The target is an ESX-1 secretion-associated protein from Nocardiopsaceae.

Target sequence: MSVWDLKPEQISGVLTTVSGHIGDEERTEGLSLHSKTLEDALDEANTAASSGPIGMALQSFSEHCFGLIGDMVDRGSSAVTGAGDATAHYVNGNLEMAAEAQSNAGTVAEG

Starting nanobody, numbered sequentially along the chain: QVQLAESGGGLVQPGGSLRLSCSASGGLFFLYSMGWYRQAPGKQRELVASIYSYLGGRTNYADSVKGRFTISRDNVEKRVYLEMNNLKPEDTAVYYCNARLGSREYWGQGTQVTVSS

Computed backbone of the complex, before any changes:
């Protein structure tokens, strides 16, 4: 399927679905929710260990894991934003081209 | 991407107190570890305090500010704070808010803190 065959409402639906997999500040779904589960598990492990060396290892592990989650969120959000912007430009370009074609096709000089 | 804006800087006498605030927008704030850095004229930027997004919000402080400064965060309001007490002339610097997640790092424009008689 080529880009010019896509309908904006179908693209919007896909972007909404992907946004749901990323989640939001309320942490009710997607990576936002799953990252909270991981956060809580790591906090419990750190508390249970009550150990300087294990705490440092958990800190390093946490930094790595949340860095990876951040990469997924950042790239997913950028893709959603980019696709949304491209779709908007596509729609606007079609409207401009349609208006220009109508003007060229027989518009009495209005102005 | 994350945009950061600091406030609360100013002129204060030695022994005084200030509270810096940093508001964040964009991205998912709860994922970011936050920090305050400072840079005095002719010096390198140095870490003042940081607060992790995980491990119960573990905090770190530069030795020079321990016991005097407190970092905290509010994930609902998407803000991080630096409570500065018993300020000294050597605390004079531009203070920068920092947000970090993996290799990503964002900075505010800074707020001036001047401790002088």
């Amino acid at each position: 399927m080529s880009v010019w065959d896509l309908k904006p409402e179908q693209i919007s639906g896909v972007l909404t679905t992907v946004s749901g997999h990323i989640g939001d500040e309320e942490r009710t779904e997607g990576l936002s929710l799953h990252s909270k589960t991981l956060e809580d598990a790591l906090d419990e492990a750190n508390t249970a260990a009550s150990s300087g060396p294990i705490g440092m290892a958990l800190q390093s592990f946490s930094e790595h894991c949340f860095g990876l989650i951040g990469d997924m969120v950042d790239r997913g959000s950028s893709a959603v934003t980019g696709a949304g912007d491209a779709t908007a430009h596509y729609v606007n370009g079609n409207l401009e081209m349609a208006a220009e074609a109508q003007s060229n096709a027989g518009t009495v000089a209005e102005g | 991407q994350v945009q950061l804006a600091e406030s609360g800087g100013g002129l204060v006498q030695p022994g005084g107190s200030l509270r810096l605030s940093c508001s964040a927008s964009g991205g998912l704030f709860f994922l970011y570890s936050m920090g305050w850095y400072r840079q005095a004229p002719g010096k390198q930027r140095e870490l003042v305090a940081s607060i992790y997004s995980y491990l119960g919000g573990r905090t770190n402080y530069a030795d020079s500010v321990k016991g005097r400064f407190t970092i905290s965060r509010d994930n609902v309001e998407k803000r991080v704070y630096l409570e500065m007490n018993n300020l000294k002339p050597e605390d004079t610097a531009v203070y920068y808010c920092n947000a970090r997640l993996g290799s990503r790092e964002y900075w505010g424009q800074g707020t001036q803190v001047t401790v002088s008689s």

Every structure and binding outcome here is computed rather than measured.

The first step makes two replacements in the binder's CDR2 loop, Tyr54Phe and Leu55Gly. Tyr54 rests against the target's Ser62, Glu63 and Phe66, and Leu55 against its Leu42, Asn46, Leu58 and Gln59. Relative to the starting design, the pair makes the predicted interaction much weaker. No reliable binding pose emerges, perhaps because glycine leaves leucine's hydrophobic patch uncovered. Only improvements carry forward, so the start remains the running best.

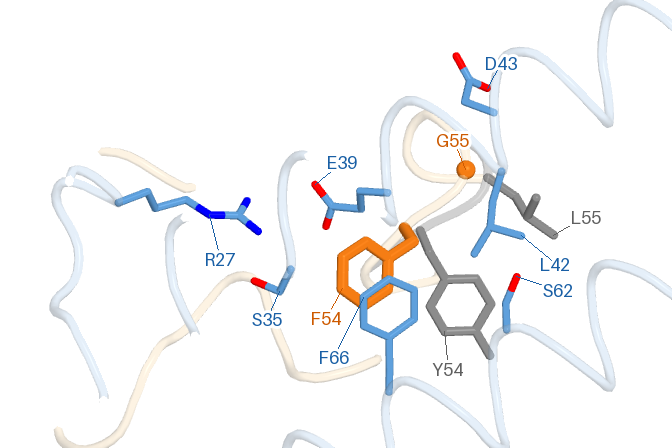
Tyr54Phe and Leu55Gly laid onto the earlier pose, with old side chains gray, new ones orange, and target residues including Leu42 and Phe66 blue. Only one of the repeated predictions is pictured each time, with dashes for its possible hydrogen bonds; the text goes by what most predictions agree on, which may be fewer bonds.

Next come Leu28Lys in CDR1 and Ser53Asp in CDR2. Leu28 touches the target's Asp24, Glu25 and Val73, while Ser53 grazes its Glu39. The predicted verdict is neutral. Lys28 hydrogen-bonds to the target's Gly23 backbone. Asp53 forms a salt bridge with target Arg27 but sits near the negative Glu39, so attraction and repulsion may cancel.

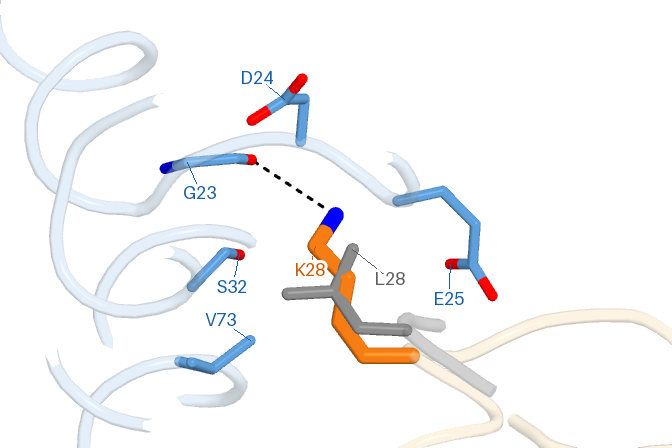
Leu28Lys beside target Gly23, Asp24, Glu25 and Val73.

Phe30Tyr adds a hydroxyl in CDR1, and Tyr52Phe removes one in CDR2. Phe30 lies against the target's Glu25, Arg27 and Ser32, and Tyr52 hydrogen-bonds to its Gln59. Should both be made, recognition is predicted to deteriorate. Tyr30 gains a hydrogen bond to Ser32, but Phe52 cannot form one, and binder Phe29 loses its backbone bond to Glu25. Either replacement could be responsible.

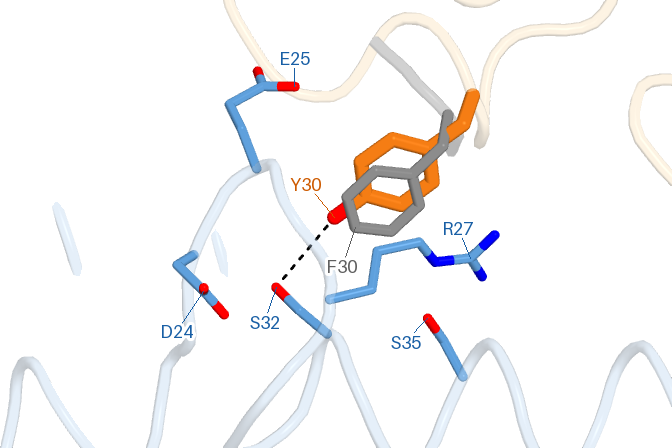
Phe30Tyr with target Glu25, Arg27 and Ser32.

Tyr54Leu comes with Gly102Thr in CDR3. Tyr54 leans on the target helix carrying Phe66, where Gly102 skims Gly67. In the models, the pair appears to be neutral. Leu54 meets target Glu39 and Phe66, and Thr102 hydrogen-bonds to the target backbone at His64, Gly67 and Leu68. Binder Tyr52 lets go of target Gln59, however, which may offset those gains.

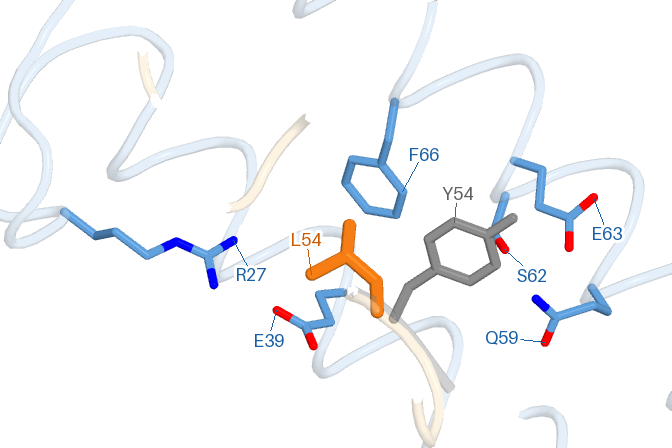
Tyr54Leu among target Glu39, Ser62, Glu63 and Phe66.

Leu55Ile and Leu101Trp alter the leucine nestled by target Leu42 and Leu58 and the CDR3 leucine lying on target Gly70. Placed in the running best, they seem highly unfavorable to predicted binding. The binder cannot be positioned with confidence. Isoleucine's branching or tryptophan's bulk might fit poorly, but there are no contacts to settle the question.

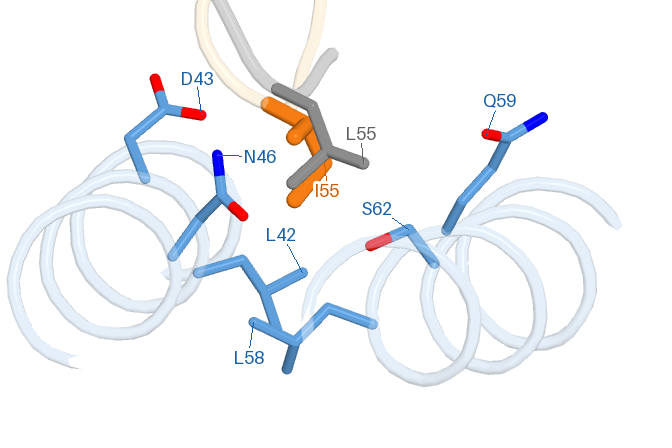
Leu55Ile near target Leu42, Asn46, Leu58 and Gln59.

Phe30Asp is paired with Tyr52Phe, changing the ring beside target Glu25 and Arg27 and the one bonded to target Gln59. This step is expected to weaken the complex greatly, and it yields no dependable pose. A plausible cause is that aspartate gives up a broad packing surface and brings negative charge to an already acidic target loop.

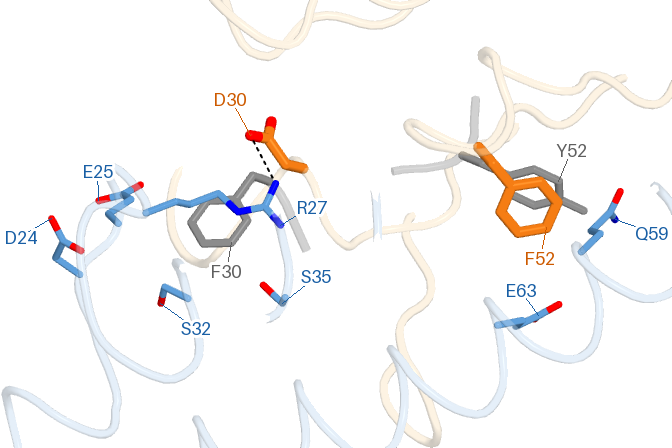
Phe30Asp and Tyr52Phe with target Glu25, Arg27 and Gln59.

Tyr54Phe now joins Leu101Asn. The old tyrosine contacts the target's Ser62, Glu63 and Phe66, and the old leucine its Gly70. Relative to the running best, the modelled interaction is stronger, and both replacements are kept. Phe54 settles against target Glu39 and Phe66, Asn101 hydrogen-bonds to the Phe66 backbone, and binder Tyr52 trades its bond with Gln59 for bonds with Ser62 and the Glu63 backbone. The new polar contacts may help, though neither replacement can claim sole credit.

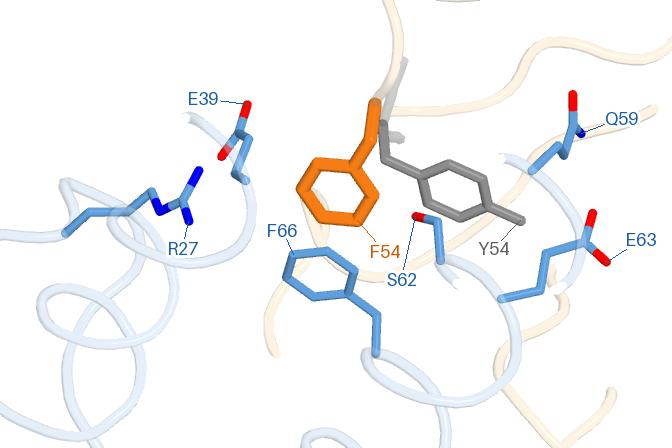
Tyr54Phe beside target Glu39, Ser62 and Phe66.

Phe30Asp and Phe54Asn put small polar groups in place of two rings, one on target Arg27 and Ser32, the other on target Glu39 and Phe66. The computed verdict is a large loss. No convincing pose is found, as happened with aspartate at position 30 before, which casts suspicion on that replacement.

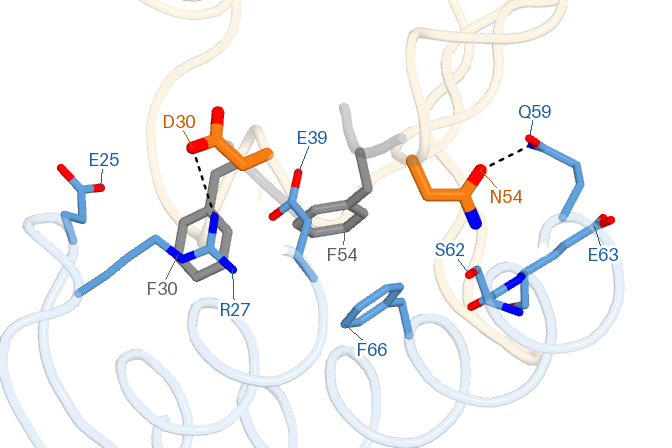
Phe54Asn and Phe30Asp near target Glu25, Arg27, Glu39 and Phe66.

Gly27Arg and Leu28Phe are neighbors in CDR1. Gly27 hardly reaches the target's Glu25, while Leu28 sits against its Asp24, Glu25 and Val73. With both made, recognition is predicted to improve, and this becomes the running best. The binder's Arg27 hydrogen-bonds to target Ser77 and the Gly23 backbone. Phe28 keeps leucine's partners, adds target Ile22, Gly23 and Ser32, and bonds to Glu25 through its backbone. Together they probably fill the space between target loop and helix more fully.

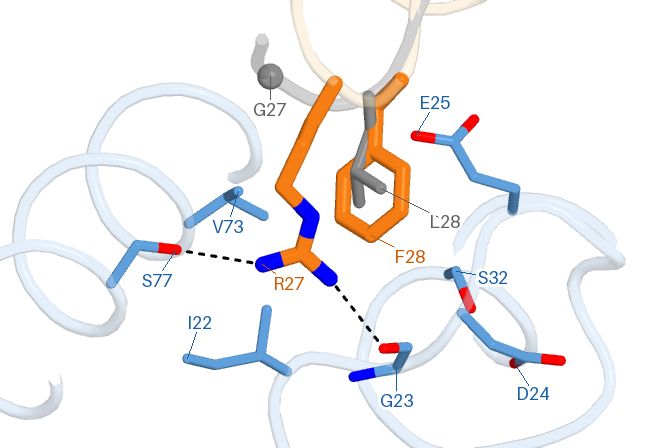
Leu28Phe and Gly27Arg with target Ile22, Gly23, Val73 and Ser77.

Arg27Ala removes the side chain bonded to target Gly23 and Ser77, while Gly56Asn changes a CDR2 residue that brushes target Asp43. The step appears neutral for predicted binding. Ala27 makes little contact, but Asn56 rests on Asp43 and forms a backbone hydrogen bond to it. The effects may balance, or the arginine may contribute little.

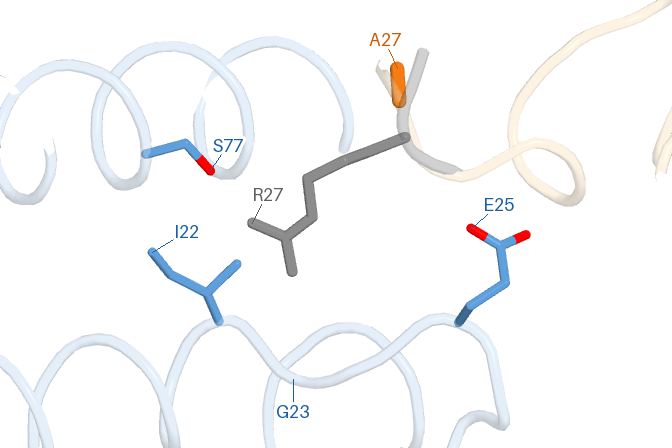
Arg27Ala beside target Gly23, Glu25 and Ser77.

Phe30Tyr returns alongside Leu31Ile, also in CDR1. Phe30 touches the target's Arg27 and Ser32, and binder Leu31 its Phe66 and Ile69. In the running best, the pair seems unfavorable to modelled binding. Tyr30 retains only Arg27, and Ile31 scarcely reaches Phe66 and Gly70. Even these conservative changes of shape may loosen the loop's fit.

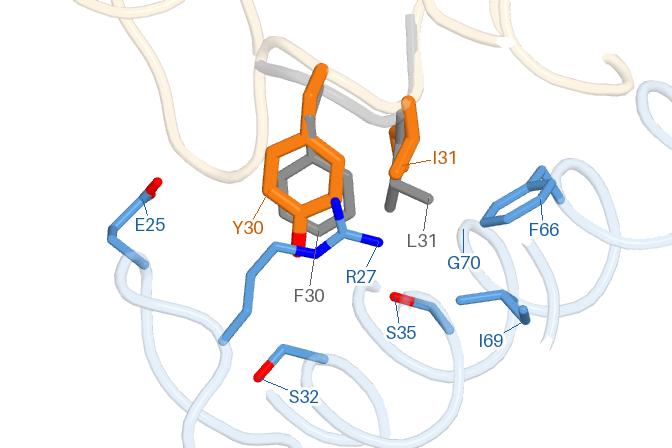
Phe30Tyr and Leu31Ile facing target Arg27, Ser32, Phe66 and Ile69.

Ser53Asn and Phe54Thr follow. Ser53 has no consistent partner, while Phe54 lies on target Glu39 and Phe66. The pair is expected to strengthen the complex, and both carry forward. Thr54 preserves the ring's contacts and adds a hydrogen bond to target Ser62, whereas Asn53 only grazes the surface. Binder Tyr52 now bonds to the target's Glu63 side chain, and the binder's Gly56 backbone to target Asp43. Threonine's methyl and hydroxyl may suit this partly polar site, although it is never tested alone.

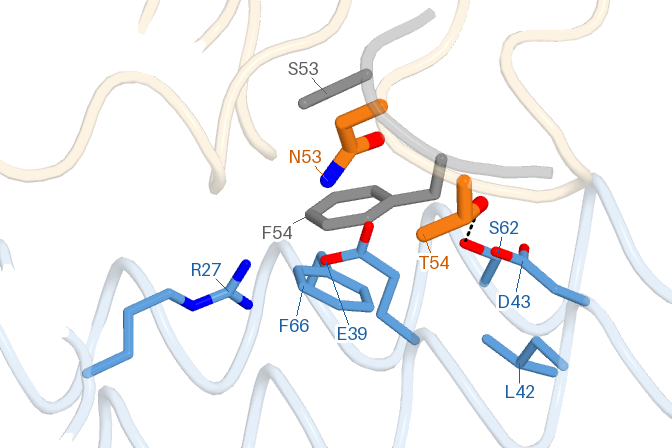
Phe54Thr and Ser53Asn among target Glu39, Asp43, Ser62 and Phe66.

Leu31Val shortens the side chain on target Phe66 and Ile69, and Asn53Phe enlarges one at the fringe of target Glu39 and Phe66. Relative to the running best, the predicted interaction is far weaker. Phe53 does reach Phe66, but Val31 loses Ile69 and nearly loses Phe66. The missing hydrophobic contact is a likely contributor.

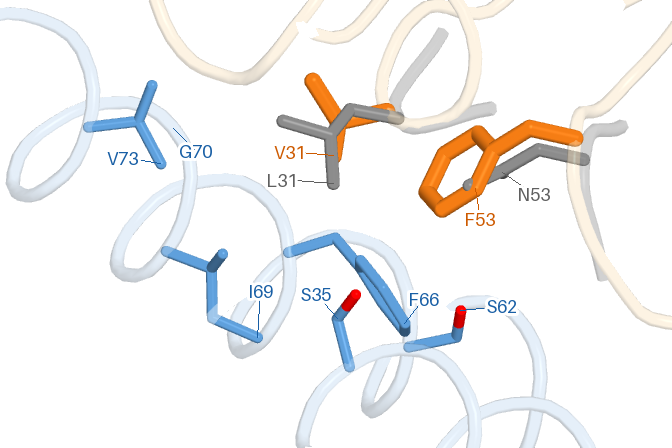
Leu31Val and Asn53Phe with target Phe66 and Ile69.

Leu31Val is then combined with Phe28Arg. Phe28 spans the target's Ile22 to Glu25 loop, Ser32 and Val73, while binder Leu31 covers target Phe66 and Ile69. The predicted verdict is a loss. Arg28 gains a salt bridge with Glu25 but gives up Ile22 and Ser32, and Val31 touches Phe66 and Gly70 without reaching Ile69. The charge pair apparently cannot repay the lost packing.

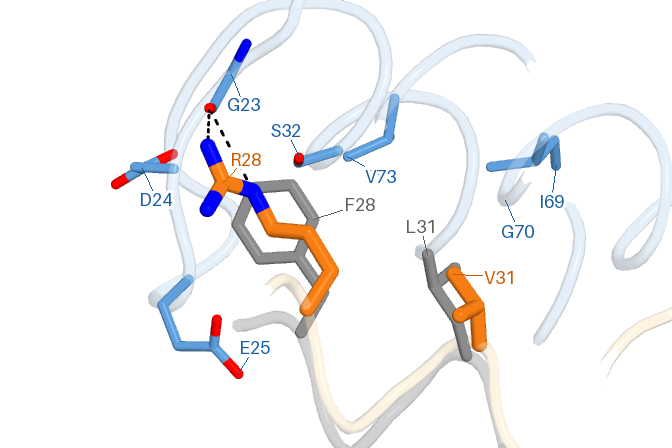
Phe28Arg and Leu31Val near target Glu25, Ile69 and Val73.

Phe30Arg and Arg58Lys change the ring on target Glu25, Arg27 and Ser32 and a CDR2 arginine bonded to the target's Gly55 backbone. Should they be made, recognition is expected to deteriorate sharply. Lys58 bonds to target Gln59 instead. Arg30 forms a salt bridge with target Glu39 but presses against the target's own Arg27, where repulsion may compound the loss of the ring.

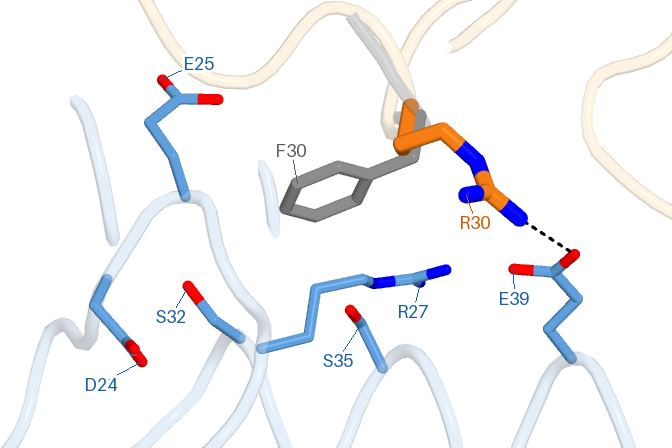
Phe30Arg beside target Arg27 and Glu39.

Tyr52Phe and Asn101Leu remove polar groups. Tyr52 hydrogen-bonds to the target's Gln59 and Glu63, and Asn101 to its Phe66 backbone. By prediction, the step appears neutral, so it is not kept. Phe52 still lies against both partners, and Leu101 against target Phe66 and Gly70, suggesting that packing can stand in for these bonds.

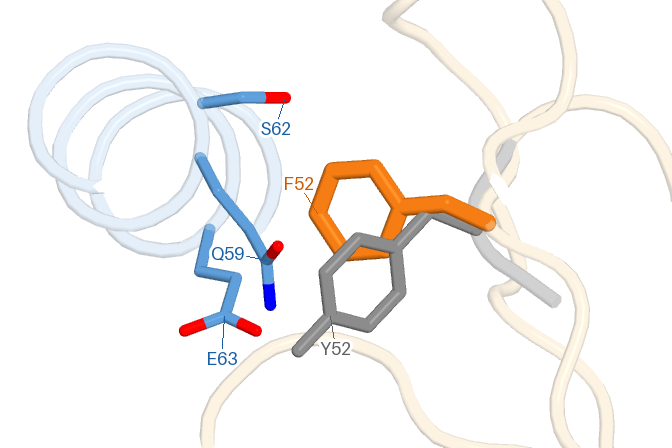
Tyr52Phe with target Gln59, Ser62 and Glu63.

Gly26Pro and Phe30Gly both fall in CDR1, where Gly26 skims target Glu25 and Phe30 rests on target Glu25, Arg27 and Ser32. Placed in the running best, they seem very unfavorable to computed binding. Neither new residue makes much contact, and binder Phe28 loses its hold on Glu25. Removing the ring probably leaves a gap, and proline may also distort the loop.

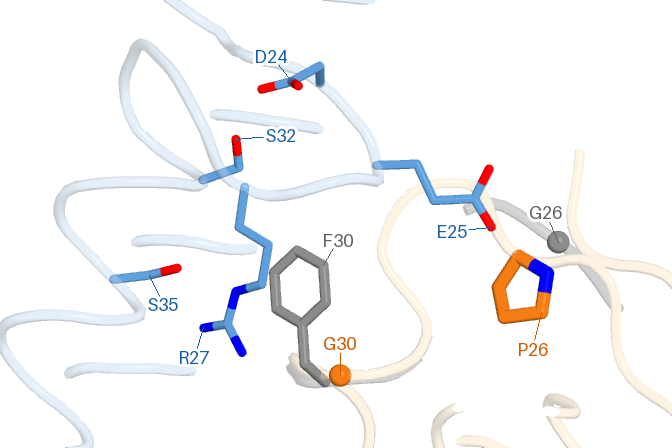
Phe30Gly and Gly26Pro near target Glu25, Arg27 and Ser32.

Leu31Trp and Asn101Ser alter the leucine on target Phe66 and Ile69 and the asparagine bonded to the Phe66 backbone. They are expected to weaken the complex severely. Ser101 keeps that bond, and Trp31 extends to the target's Leu31, Ser32, Ser35 and Val73, hydrogen-bonding to Ser35. These contacts do not explain the drop, though binder Arg104 loses its bond to the target's Gly67 backbone, possibly a sign of strain.

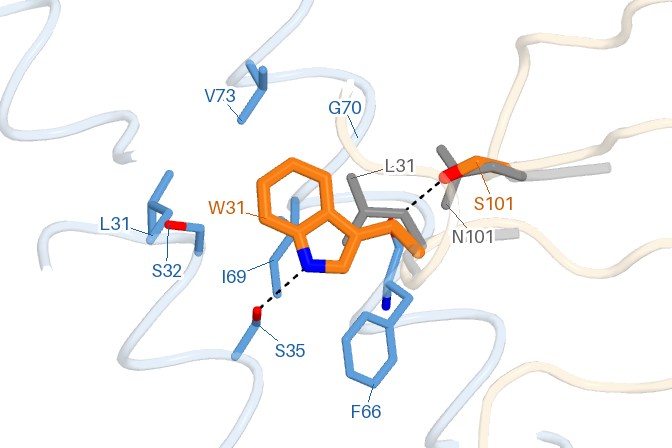
Leu31Trp and Asn101Ser among target Ser35, Phe66, Ile69 and Val73.

The overall best design carries Gly27Arg, Leu28Phe, Ser53Asn, Tyr54Thr and Leu101Asn, and is predicted to bind far better than the start.

Final sequence: QVQLAESGGGLVQPGGSLRLSCSASGRFFFLYSMGWYRQAPGKQRELVASIYNTLGGRTNYADSVKGRFTISRDNVEKRVYLEMNNLKPEDTAVYYCNARNGSREYWGQGTQVTVSS

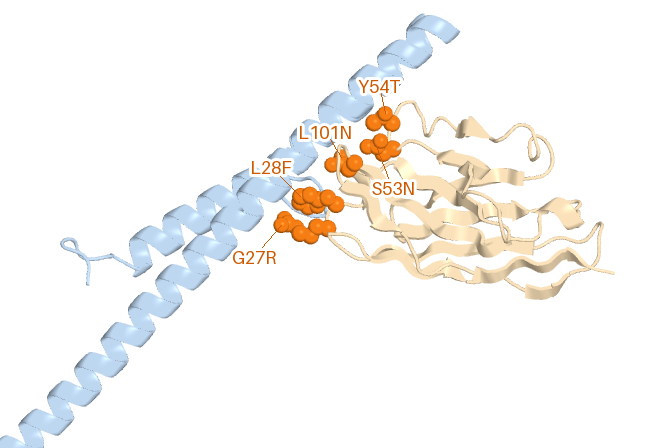
The final complex, with the target pale blue, the binder pale orange and side chains that differ from the start as orange spheres.

For this target, the predictions favor closely fitted hydrophobic side chains in CDR1: phenylalanine at 28 between the target's loop and Val73, phenylalanine at 30 against its Arg27 and Ser32, and leucine at 31 on its Phe66 and Ile69. In CDR2 they favor keeping leucine at 55 by target Leu42 and Leu58, a ring at 52, and a residue at 54 that covers target Phe66, with threonine beside Asn53 faring best.

Polar contacts surround this core, including salt bridges from binder Lys78 to target Glu25 and from binder Arg104 to target Asp71 and Asp74, though neither position is varied. The hydrogen bonds from binder positions 27, 52 and 101 look negotiable.

The predictions disfavor every tested design that replaces the binder's Phe30, Leu31 or Leu55, even with a close relative. Since replacements always come in pairs, individual blame remains an inference, but the safer course is to preserve that packing rather than trade it for extra charge or bulk.